# Reading the interface of a minibinder with a Cellulophaga oxidase family protein

Let us begin with an arginine. It sits on a helix of our target, a pyridoxamine 5'-phosphate oxidase family protein from Cellulophaga, and our 74-residue minibinder closes around it from both ends of its chain. Nothing here has been assayed: every structure and every effect on binding is a model's prediction.

Here is the target: MTEKIFDTIKNEFKISLNRKNHPYKLATLGTVGLDHMARLRTIVVRDISKDLTVTFYTDKRSKKVTHIQENNKVSLLFYDPEKSIQLKIEGIASLIKNPDILQEHWAKVSERSKKDYITSKAPGTEITGTETIEYINESHHFCMIAIEPKKIEYLKLNTDKHLRIRYSLSHQNWKGIFLVP

And here is the starting binder: VKKYTKEELKKLSSREFFAVARELLAAGAKLSPIFVQMVRARFGGGLFEPGDFEPPLTEEEWEEYEEEVLEAQQ

Folding the sequences together gives this model.
Amino acid sequence: MTEKIFDTIKNEFKISLNRKNHPYKLATLGTVGLDHMARLRTIVVRDISKDLTVTFYTDKRSKKVTHIQENNKVSLLFYDPEKSIQLKIEGIASLIKNPDILQEHWAKVSERSKKDYITSKAPGTEITGTETIEYINESHHFCMIAIEPKKIEYLKLNTDKHLRIRYSLSHQNWKGIFLVP
Amino acid sequence: VKKYTKEELKKLSSREFFAVARELLAAGAKLSPIFVQMVRARFGGGLFEPGDFEPPLTEEEWEEYEEEVLEAQQ
Repeated sequence: MTEKIFDTIKNEFKISLNRKNHPYKLATLGTVGLDHMARLRTIVVRDISKDLTVTFYTDKRSKKVTHIQENNKVSLLFYDPEKSIQLKIEGIASLIKNPDILQEHWAKVSERSKKDYITSKAPGTEITGTETIEYINESHHFCMIAIEPKKIEYLKLNTDKHLRIRYSLSHQNWKGIFLVP
Repeated sequence: VKKYTKEELKKLSSREFFAVARELLAAGAKLSPIFVQMVRARFGGGLFEPGDFEPPLTEEEWEEYEEEVLEAQQ
């Protein structure tokens, strides 16, 4: 039973990569702030591997990247309101450093969007009303984060019986156990 | 409220484009849920962190949102 549901989870993530408005295109990312406070924001999912590693794009100067570099333990929350399914992924985040991978993905980013990653100042930086924002033509702040899953919690709300399962990764195998909903 | 042609939309900066979409939302237009979330994050919706208001989009994704804006102006 738990293996069949896990296969369904994997298949839904695979489908989501090719469907414009799939609810798994967006996730809430939890990071641990430098002050140890939980910090949340929405991210756009760019890739999900067959081992469920999640990849997203961001700005290297962002606070979430600072948080991940200090404490790489993160969580992702997905919600499908039509199916009443919540997925929580707990895992380890890392910056993708391979320059060939970074360039491949950067080449896909539109010119309109690229301008935001070449500014001399981080987005959200306080400026005076007269200060100009300079563009750095020779460098960019494009960053890719990969999240390697360690634990997945599945919650499906039904009219009769709610279903809650925790999947834990051990020796490259996912093992599911039923939990009280 | 100004109606934009496709060519005019393509010339807008990312910030200008999302500002057009925000005005349409304020006027009651229906946009896709993901696009609404991006627009709201850009201008105070709070779902994206500062610095992620405009997640990097492909040309195909820009074209899809441009078509949503064109339809919503009708």

That arginine is the target's R112. It hydrogen bonds to the binder's backbone at K10 and L12, rests against S14 and W62, and forms a salt bridge with E66. Nearby, the binder's third helix lies against the target's N21, K25 and L26, and a long binder loop crosses the target's strands before leading into the fourth helix.

At each step we mutate the best design so far, which I call the reference, and compare the two. Mutated positions always belong to the binder, and the residues they touch belong to the target.

## The fourth helix and the long loop

Our first step is E to H at position 68, on the fourth helix, where the glutamate forms a salt bridge with K20. If the binder acquires this histidine, the complex is predicted to be far less stable. The model cannot place the variant reliably, so we have no new contacts to inspect. Losing the charge pair may matter in this starting design, but that is only an inference. We keep the reference.

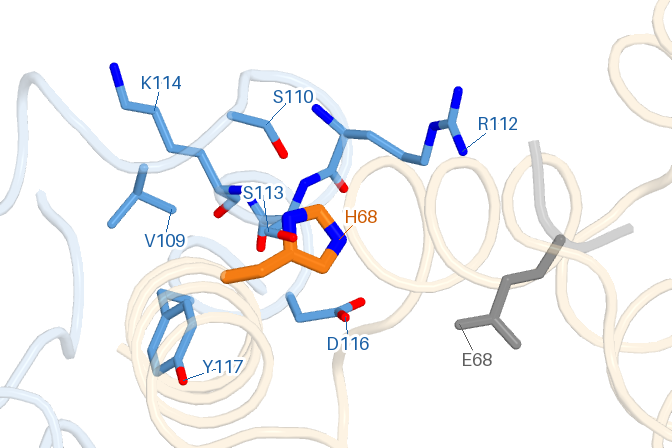
E to H at position 68, overlaid on the reference pose with the target's R112, S113 and D116 among the residues drawn; in all close-ups the old side chain is gray, the new one orange and the target blue. In every panel, a dashed line is a polar contact in that particular model; a bond that most other predictions lack is treated as absent in the text.

Next we combine L to Q at position 12, E to D at position 49 and E to L at position 64. The backbone of L12, in an early loop, hydrogen bonds to R112. E49, in the long loop, forms salt bridges with R41 and K64 and bonds to the K64 backbone, while E64, on the fourth helix, rests against K20. The predicted outcome for engagement of the target is a large loss, with no trustworthy binding arrangement. Separate parts of the interface change at once, so we cannot blame any single mutation, and we take none forward.

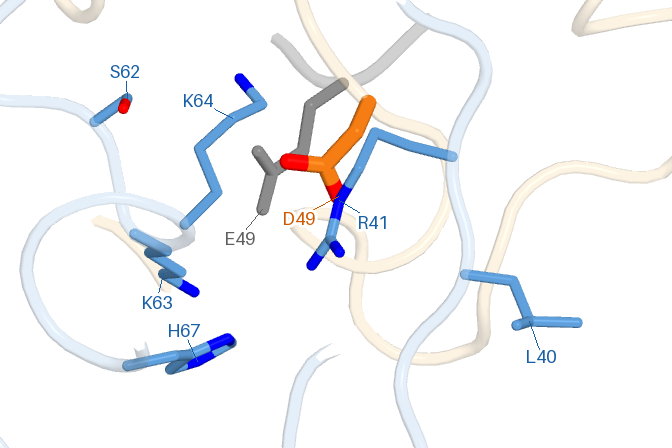
E to D at position 49, with the target's R41, K63 and K64.

Now try E to R at position 54, where the loop's glutamate sits close to another negative charge, D116. Predicted binding remains comparable. The arginine packs against D116, but backbone hydrogen bonds from K10 to R112 and from L47 to T42 disappear. Perhaps relieving the repulsion and losing those bonds cancel out. The reference stays.

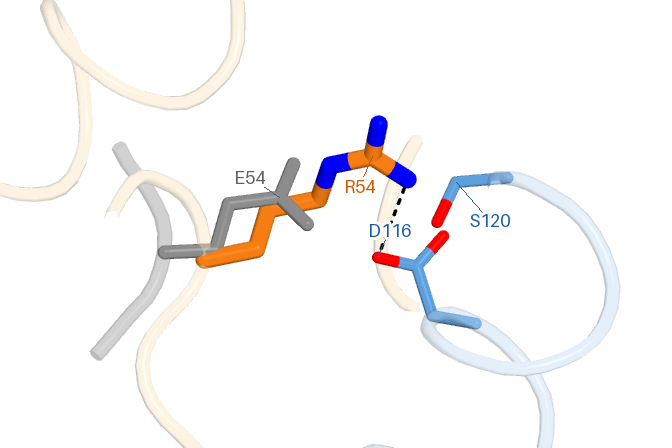
E to R at position 54, with the target's D116 and S120.

Consider D to Y at position 52, a loop aspartate that forms a salt bridge with K64. Relative to the reference, the computed affinity is sharply lowered, and the variant finds no convincing position on the target. Tyrosine is both neutral and bulky, so the likely cause is the lost charge pair, crowding, or both. We keep the aspartate.

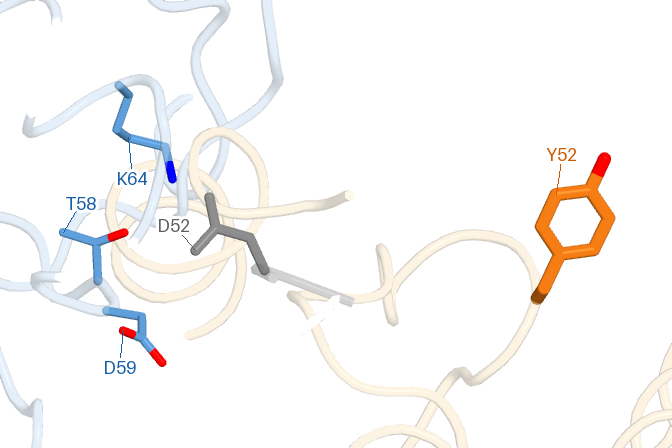
D to Y at position 52, overlaid on the reference pose, with the target's T58, D59 and K64.

The next step joins S to I at position 14, D to W at position 52 and P to F at position 55. S14, on the second helix, touches R112; D52 pairs with K64; and P55, in the loop, lies against V44. With these mutations included, the binder is expected to underperform the reference badly. Its placement is again uncertain. An aromatic ring at 52 fits the previous result, although the other mutations could contribute too. We discard the set.

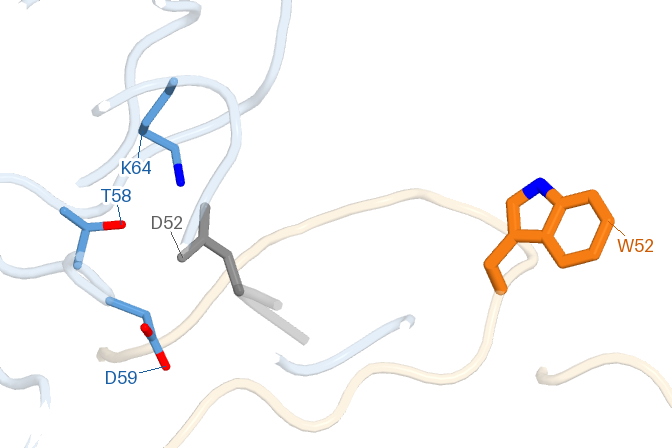
D to W at position 52, overlaid on the reference pose, with the target's T58, D59 and K64.

## The third helix and the loop's nonpolar residues

We move to the third helix for I to V at position 34. The isoleucine packs against N21, K25 and L26. The verdict is that predicted affinity is retained. Valine, one carbon smaller, gives up K25 but still reaches N21 and L26, which suggests that this patch tolerates a little trimming. With nothing gained, I34 stays.

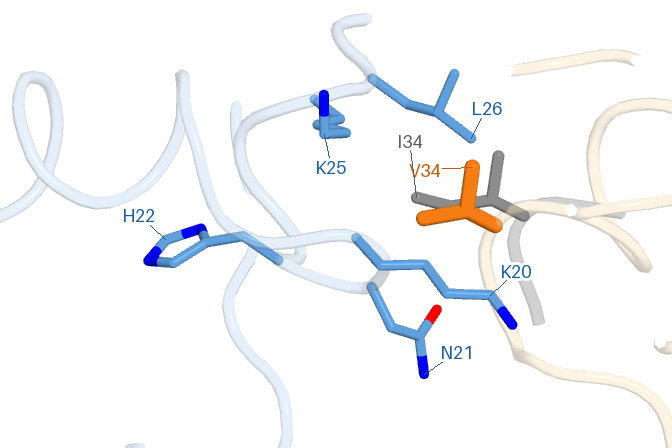
I to V at position 34, with the target's N21, K25 and L26.

Back in the loop, we try F to W at position 48, where the phenylalanine lies across the strand residues T42, I43 and V44. Assuming the binder takes on the tryptophan, the modelled complex is about as stable as before. The new ring touches T42 and V44 but loses I43, and elsewhere E54 settles against D116. The larger ring apparently finds no extra surface to cover, and the reference is unchanged.

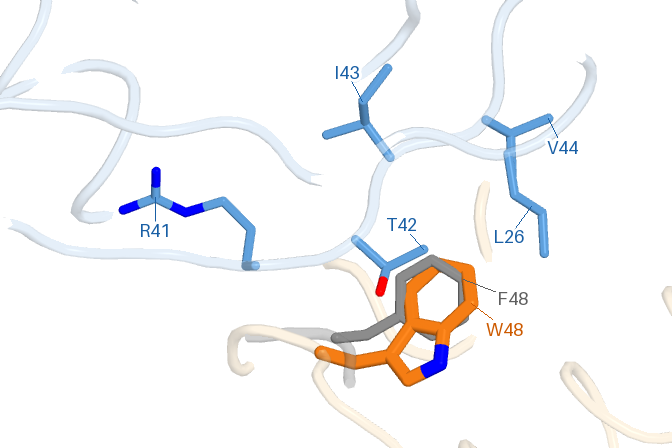
F to W at position 48, with the target's T42, I43 and V44.

Further along comes P to W at position 56. The proline's backbone hydrogen bonds to R46, and its ring packs against Y57, V109, Y117 and F142. The predicted outcome is a large improvement. Tryptophan keeps all of those partners and also reaches T58 and W106. My reading is that this largely aromatic pocket has room that proline leaves empty, and the broad indole ring buries more nonpolar surface.

The neighbors adjust as well. The binder's M38 meets L26 and its A41 meets T42, while L47 loses its backbone-to-backbone bond with T42 and F48 moves off that residue. E49 loses its salt bridge with R41 and gains one with K63. The design with W56 becomes our reference.

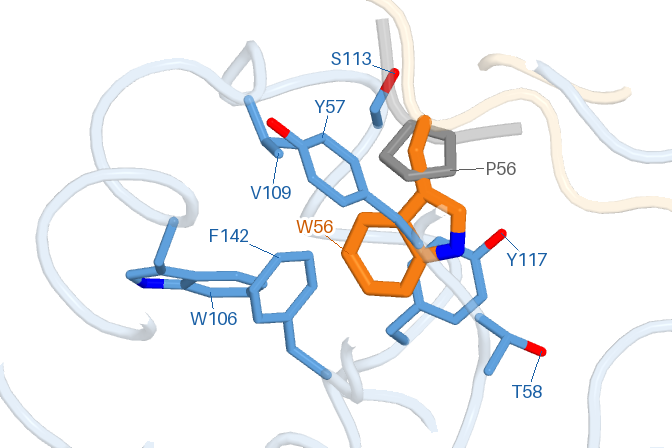
P to W at position 56, with the target's Y57, T58, W106, V109, Y117 and F142.

On that background we make L to I at position 9, F to H at position 48 and G to N at position 51. L9, on the first helix, only grazes R112. In the loop, F48 now rests on L40, and G51 brushes P123 and G124. Predicted binding deteriorates severely, and no dependable complex emerges. Such light contacts do not explain it. Replacing glycine might restrict the loop's shape, but we cannot separate the mutations, and we leave them all behind.

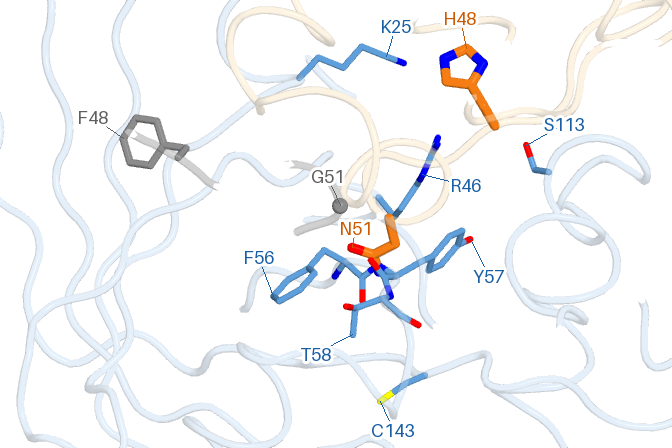
F to H at position 48 and G to N at position 51, overlaid on the reference pose, with target residues including K25, R46, Y57 and T58.

## Charged side chains on the helices

Consider E to D at position 64, where the glutamate lies against K20. Compared with the reference, the expected affinity is greatly lowered, and the model cannot settle on a bound arrangement. The charge is the same, so charge alone is not enough here. Aspartate is shorter and less suited to a helix, and either could matter. The earlier set with leucine here also fared poorly, though it does not isolate this position. E64 stays.

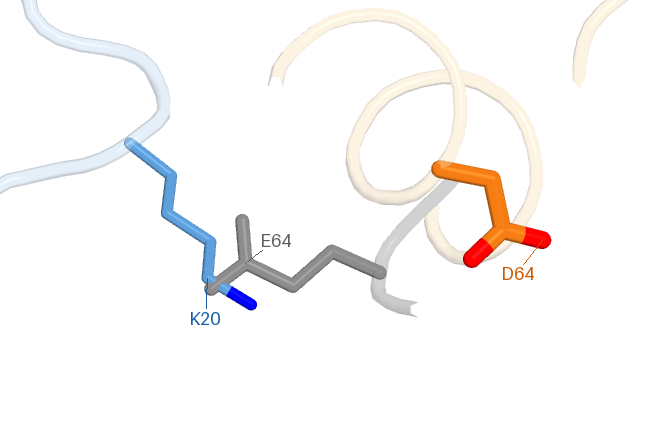
E to D at position 64, with the target's K20.

We return to the same helix with E to K at position 68. In the present reference, this glutamate has no lasting contact with the target. With lysine included, the binder is predicted to track the reference closely. The lysine finds no stable partner either, though M38 picks up a contact with K25. Why is a charge reversal tolerated when histidine was so costly? Plausibly because the earlier salt bridge with K20 is already gone, although the different backgrounds prevent a direct comparison. We keep the reference.

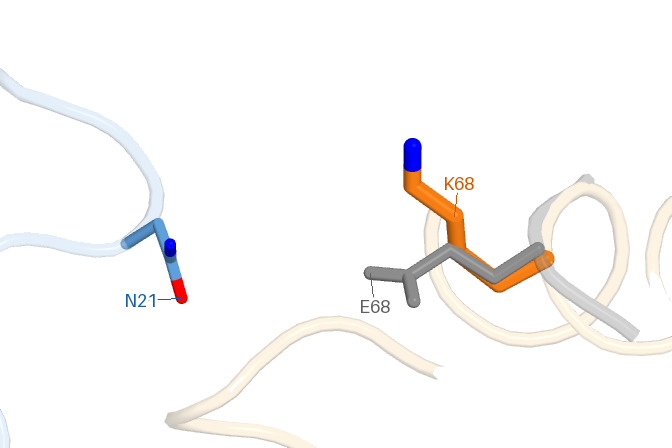
E to K at position 68, with the target's N21.

Now take R to M at position 42, on the third helix, where the arginine forms a salt bridge with D116. Here the verdict is that predicted affinity improves on the reference. Methionine makes no persistent contact with the target, while I34 regains its packing against K25. The contacts do not fully explain the gain. Removing a positive charge may help against a site rich in lysine and arginine, or the helix may sit better. We carry M42 forward.

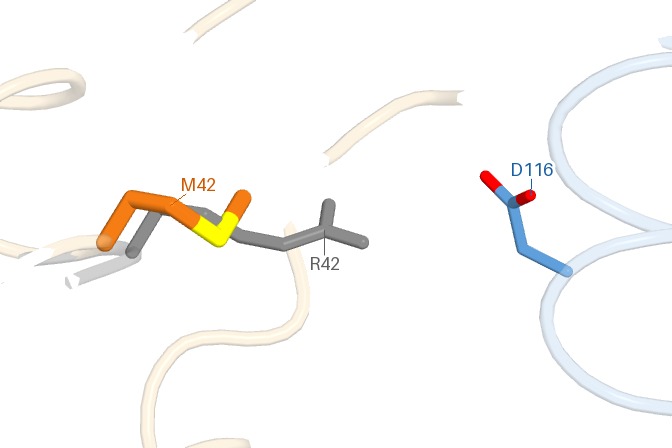
R to M at position 42, with the target's D116.

## The loop along the target's strands

This step combines L to F at position 12, F to Q at position 48 and E to D at position 54. In the current reference, L12 hardly reaches R112 and F48 rests on R41. E54 now hydrogen bonds to T58 and the backbone of D59, packs against both and against Y117, and forms a salt bridge with K64. If the binder acquires all three mutations, the complex is predicted to be more stable.

The backbone of F12 hydrogen bonds to R112, and Q48 bonds to both the side chain and the backbone of T42. D54 preserves the glutamate's contacts, although it sits near the like charge of D59. Elsewhere, M38 reaches V44 and W56 gains a hydrogen bond to the backbone of T58. Better-matched polar contacts are a reasonable explanation, but the credit belongs to the set, which becomes the reference.

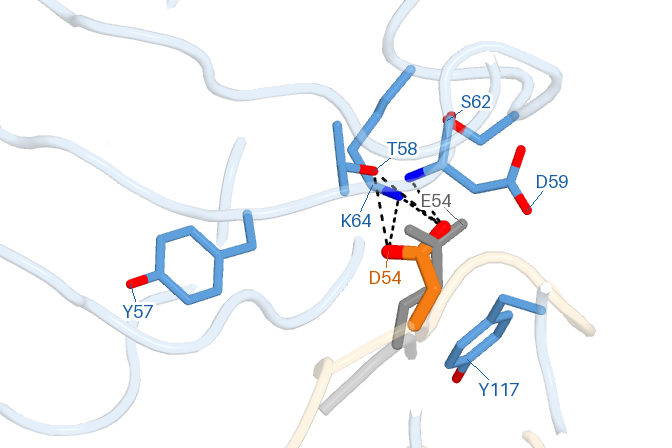
E to D at position 54, with the target's T58, D59, K64 and Y117.

Next come P to K at position 50, D to Q at position 54 and E to F at position 61. P50, in the loop, has no regular partner on the target. D54 holds the network we just saw, and E61, at the start of the fourth helix, forms salt bridges with K25 and R46. The computed outcome is a large loss.

K50 finds no steady partner, and Q54 only skims V44, T58 and D59. F61 packs against N18, R19, K20 and K25, but cannot form salt bridges. New contacts appear from S14 to D116, E59 to E111 and Y65 to K20, while I34 and M38 both leave K25 and M38 leaves V44. Removing acids and adding a lysine probably suits this positive surface poorly, though we cannot apportion the effect. The reference stands.

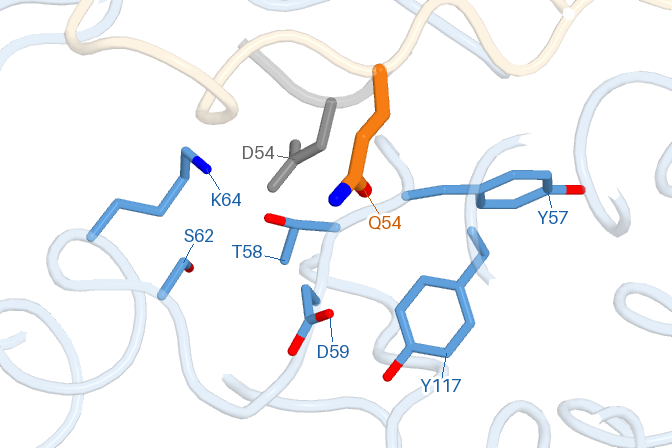
D to Q at position 54, with the target's T58, D59, K64 and Y117.

Now we test E to D at position 49 by itself. The glutamate currently forms a salt bridge with K63. Modelled binding remains comparable. The shorter aspartate only brushes L40 and K63, so that bridge seems dispensable here. This does not clear the mutation in the earlier combination, where E49 had different partners. We keep the glutamate.

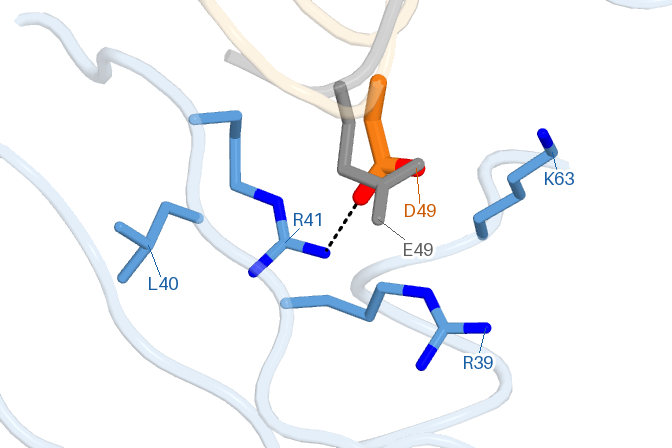
E to D at position 49, with the target's L40, R41 and K63.

## The whole interface

The best design overall carries F12, M42, Q48, D54 and W56. It is predicted to bind far better than the starting design, and the model is confident about its interface.

Here is its sequence: VKKYTKEELKKFSSREFFAVARELLAAGAKLSPIFVQMVRAMFGGGLQEPGDFDPWLTEEEWEEYEEEVLEAQQ

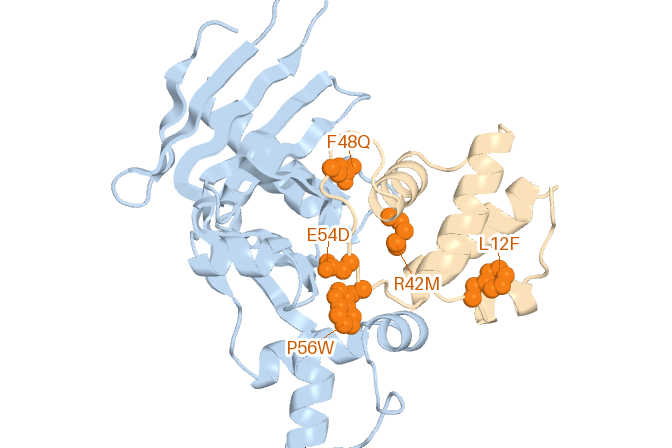
The whole final complex, with the target in pale blue, the binder in pale orange and side chains that differ from the start as orange spheres.

So what does this target want? Most clearly, the predictions favor a large aromatic side chain at binder position 56, filling the pocket lined by the target's Y57, W106, V109, Y117 and F142. They favor nonpolar packing from positions 34 and 38 around L26, with valine tolerated at 34, and methionine over arginine at 42.

Around that core, the favored design is polar. Acids at binder positions 52 and 54 meet the target's K64, E61 meets K25 and R46, and Q48 hydrogen bonds to T42, although the choices at 48, 54 and 61 have support only from combined mutations. The binder's L57 backbone and W62 hold S110 and S113. Its backbone at 9, 10 and 12, together with W62 and E66, surrounds R112, though several of these anchors remain untested.

The predictions argue against aromatic rings at 52, shortening the glutamate at 64, and stripping the acids from 54 and 61 while adding a lysine at 50. Positions 49 and 68 look more forgiving in the later designs, but their partners shift as the binder changes, so check what a side chain currently touches before you replace it.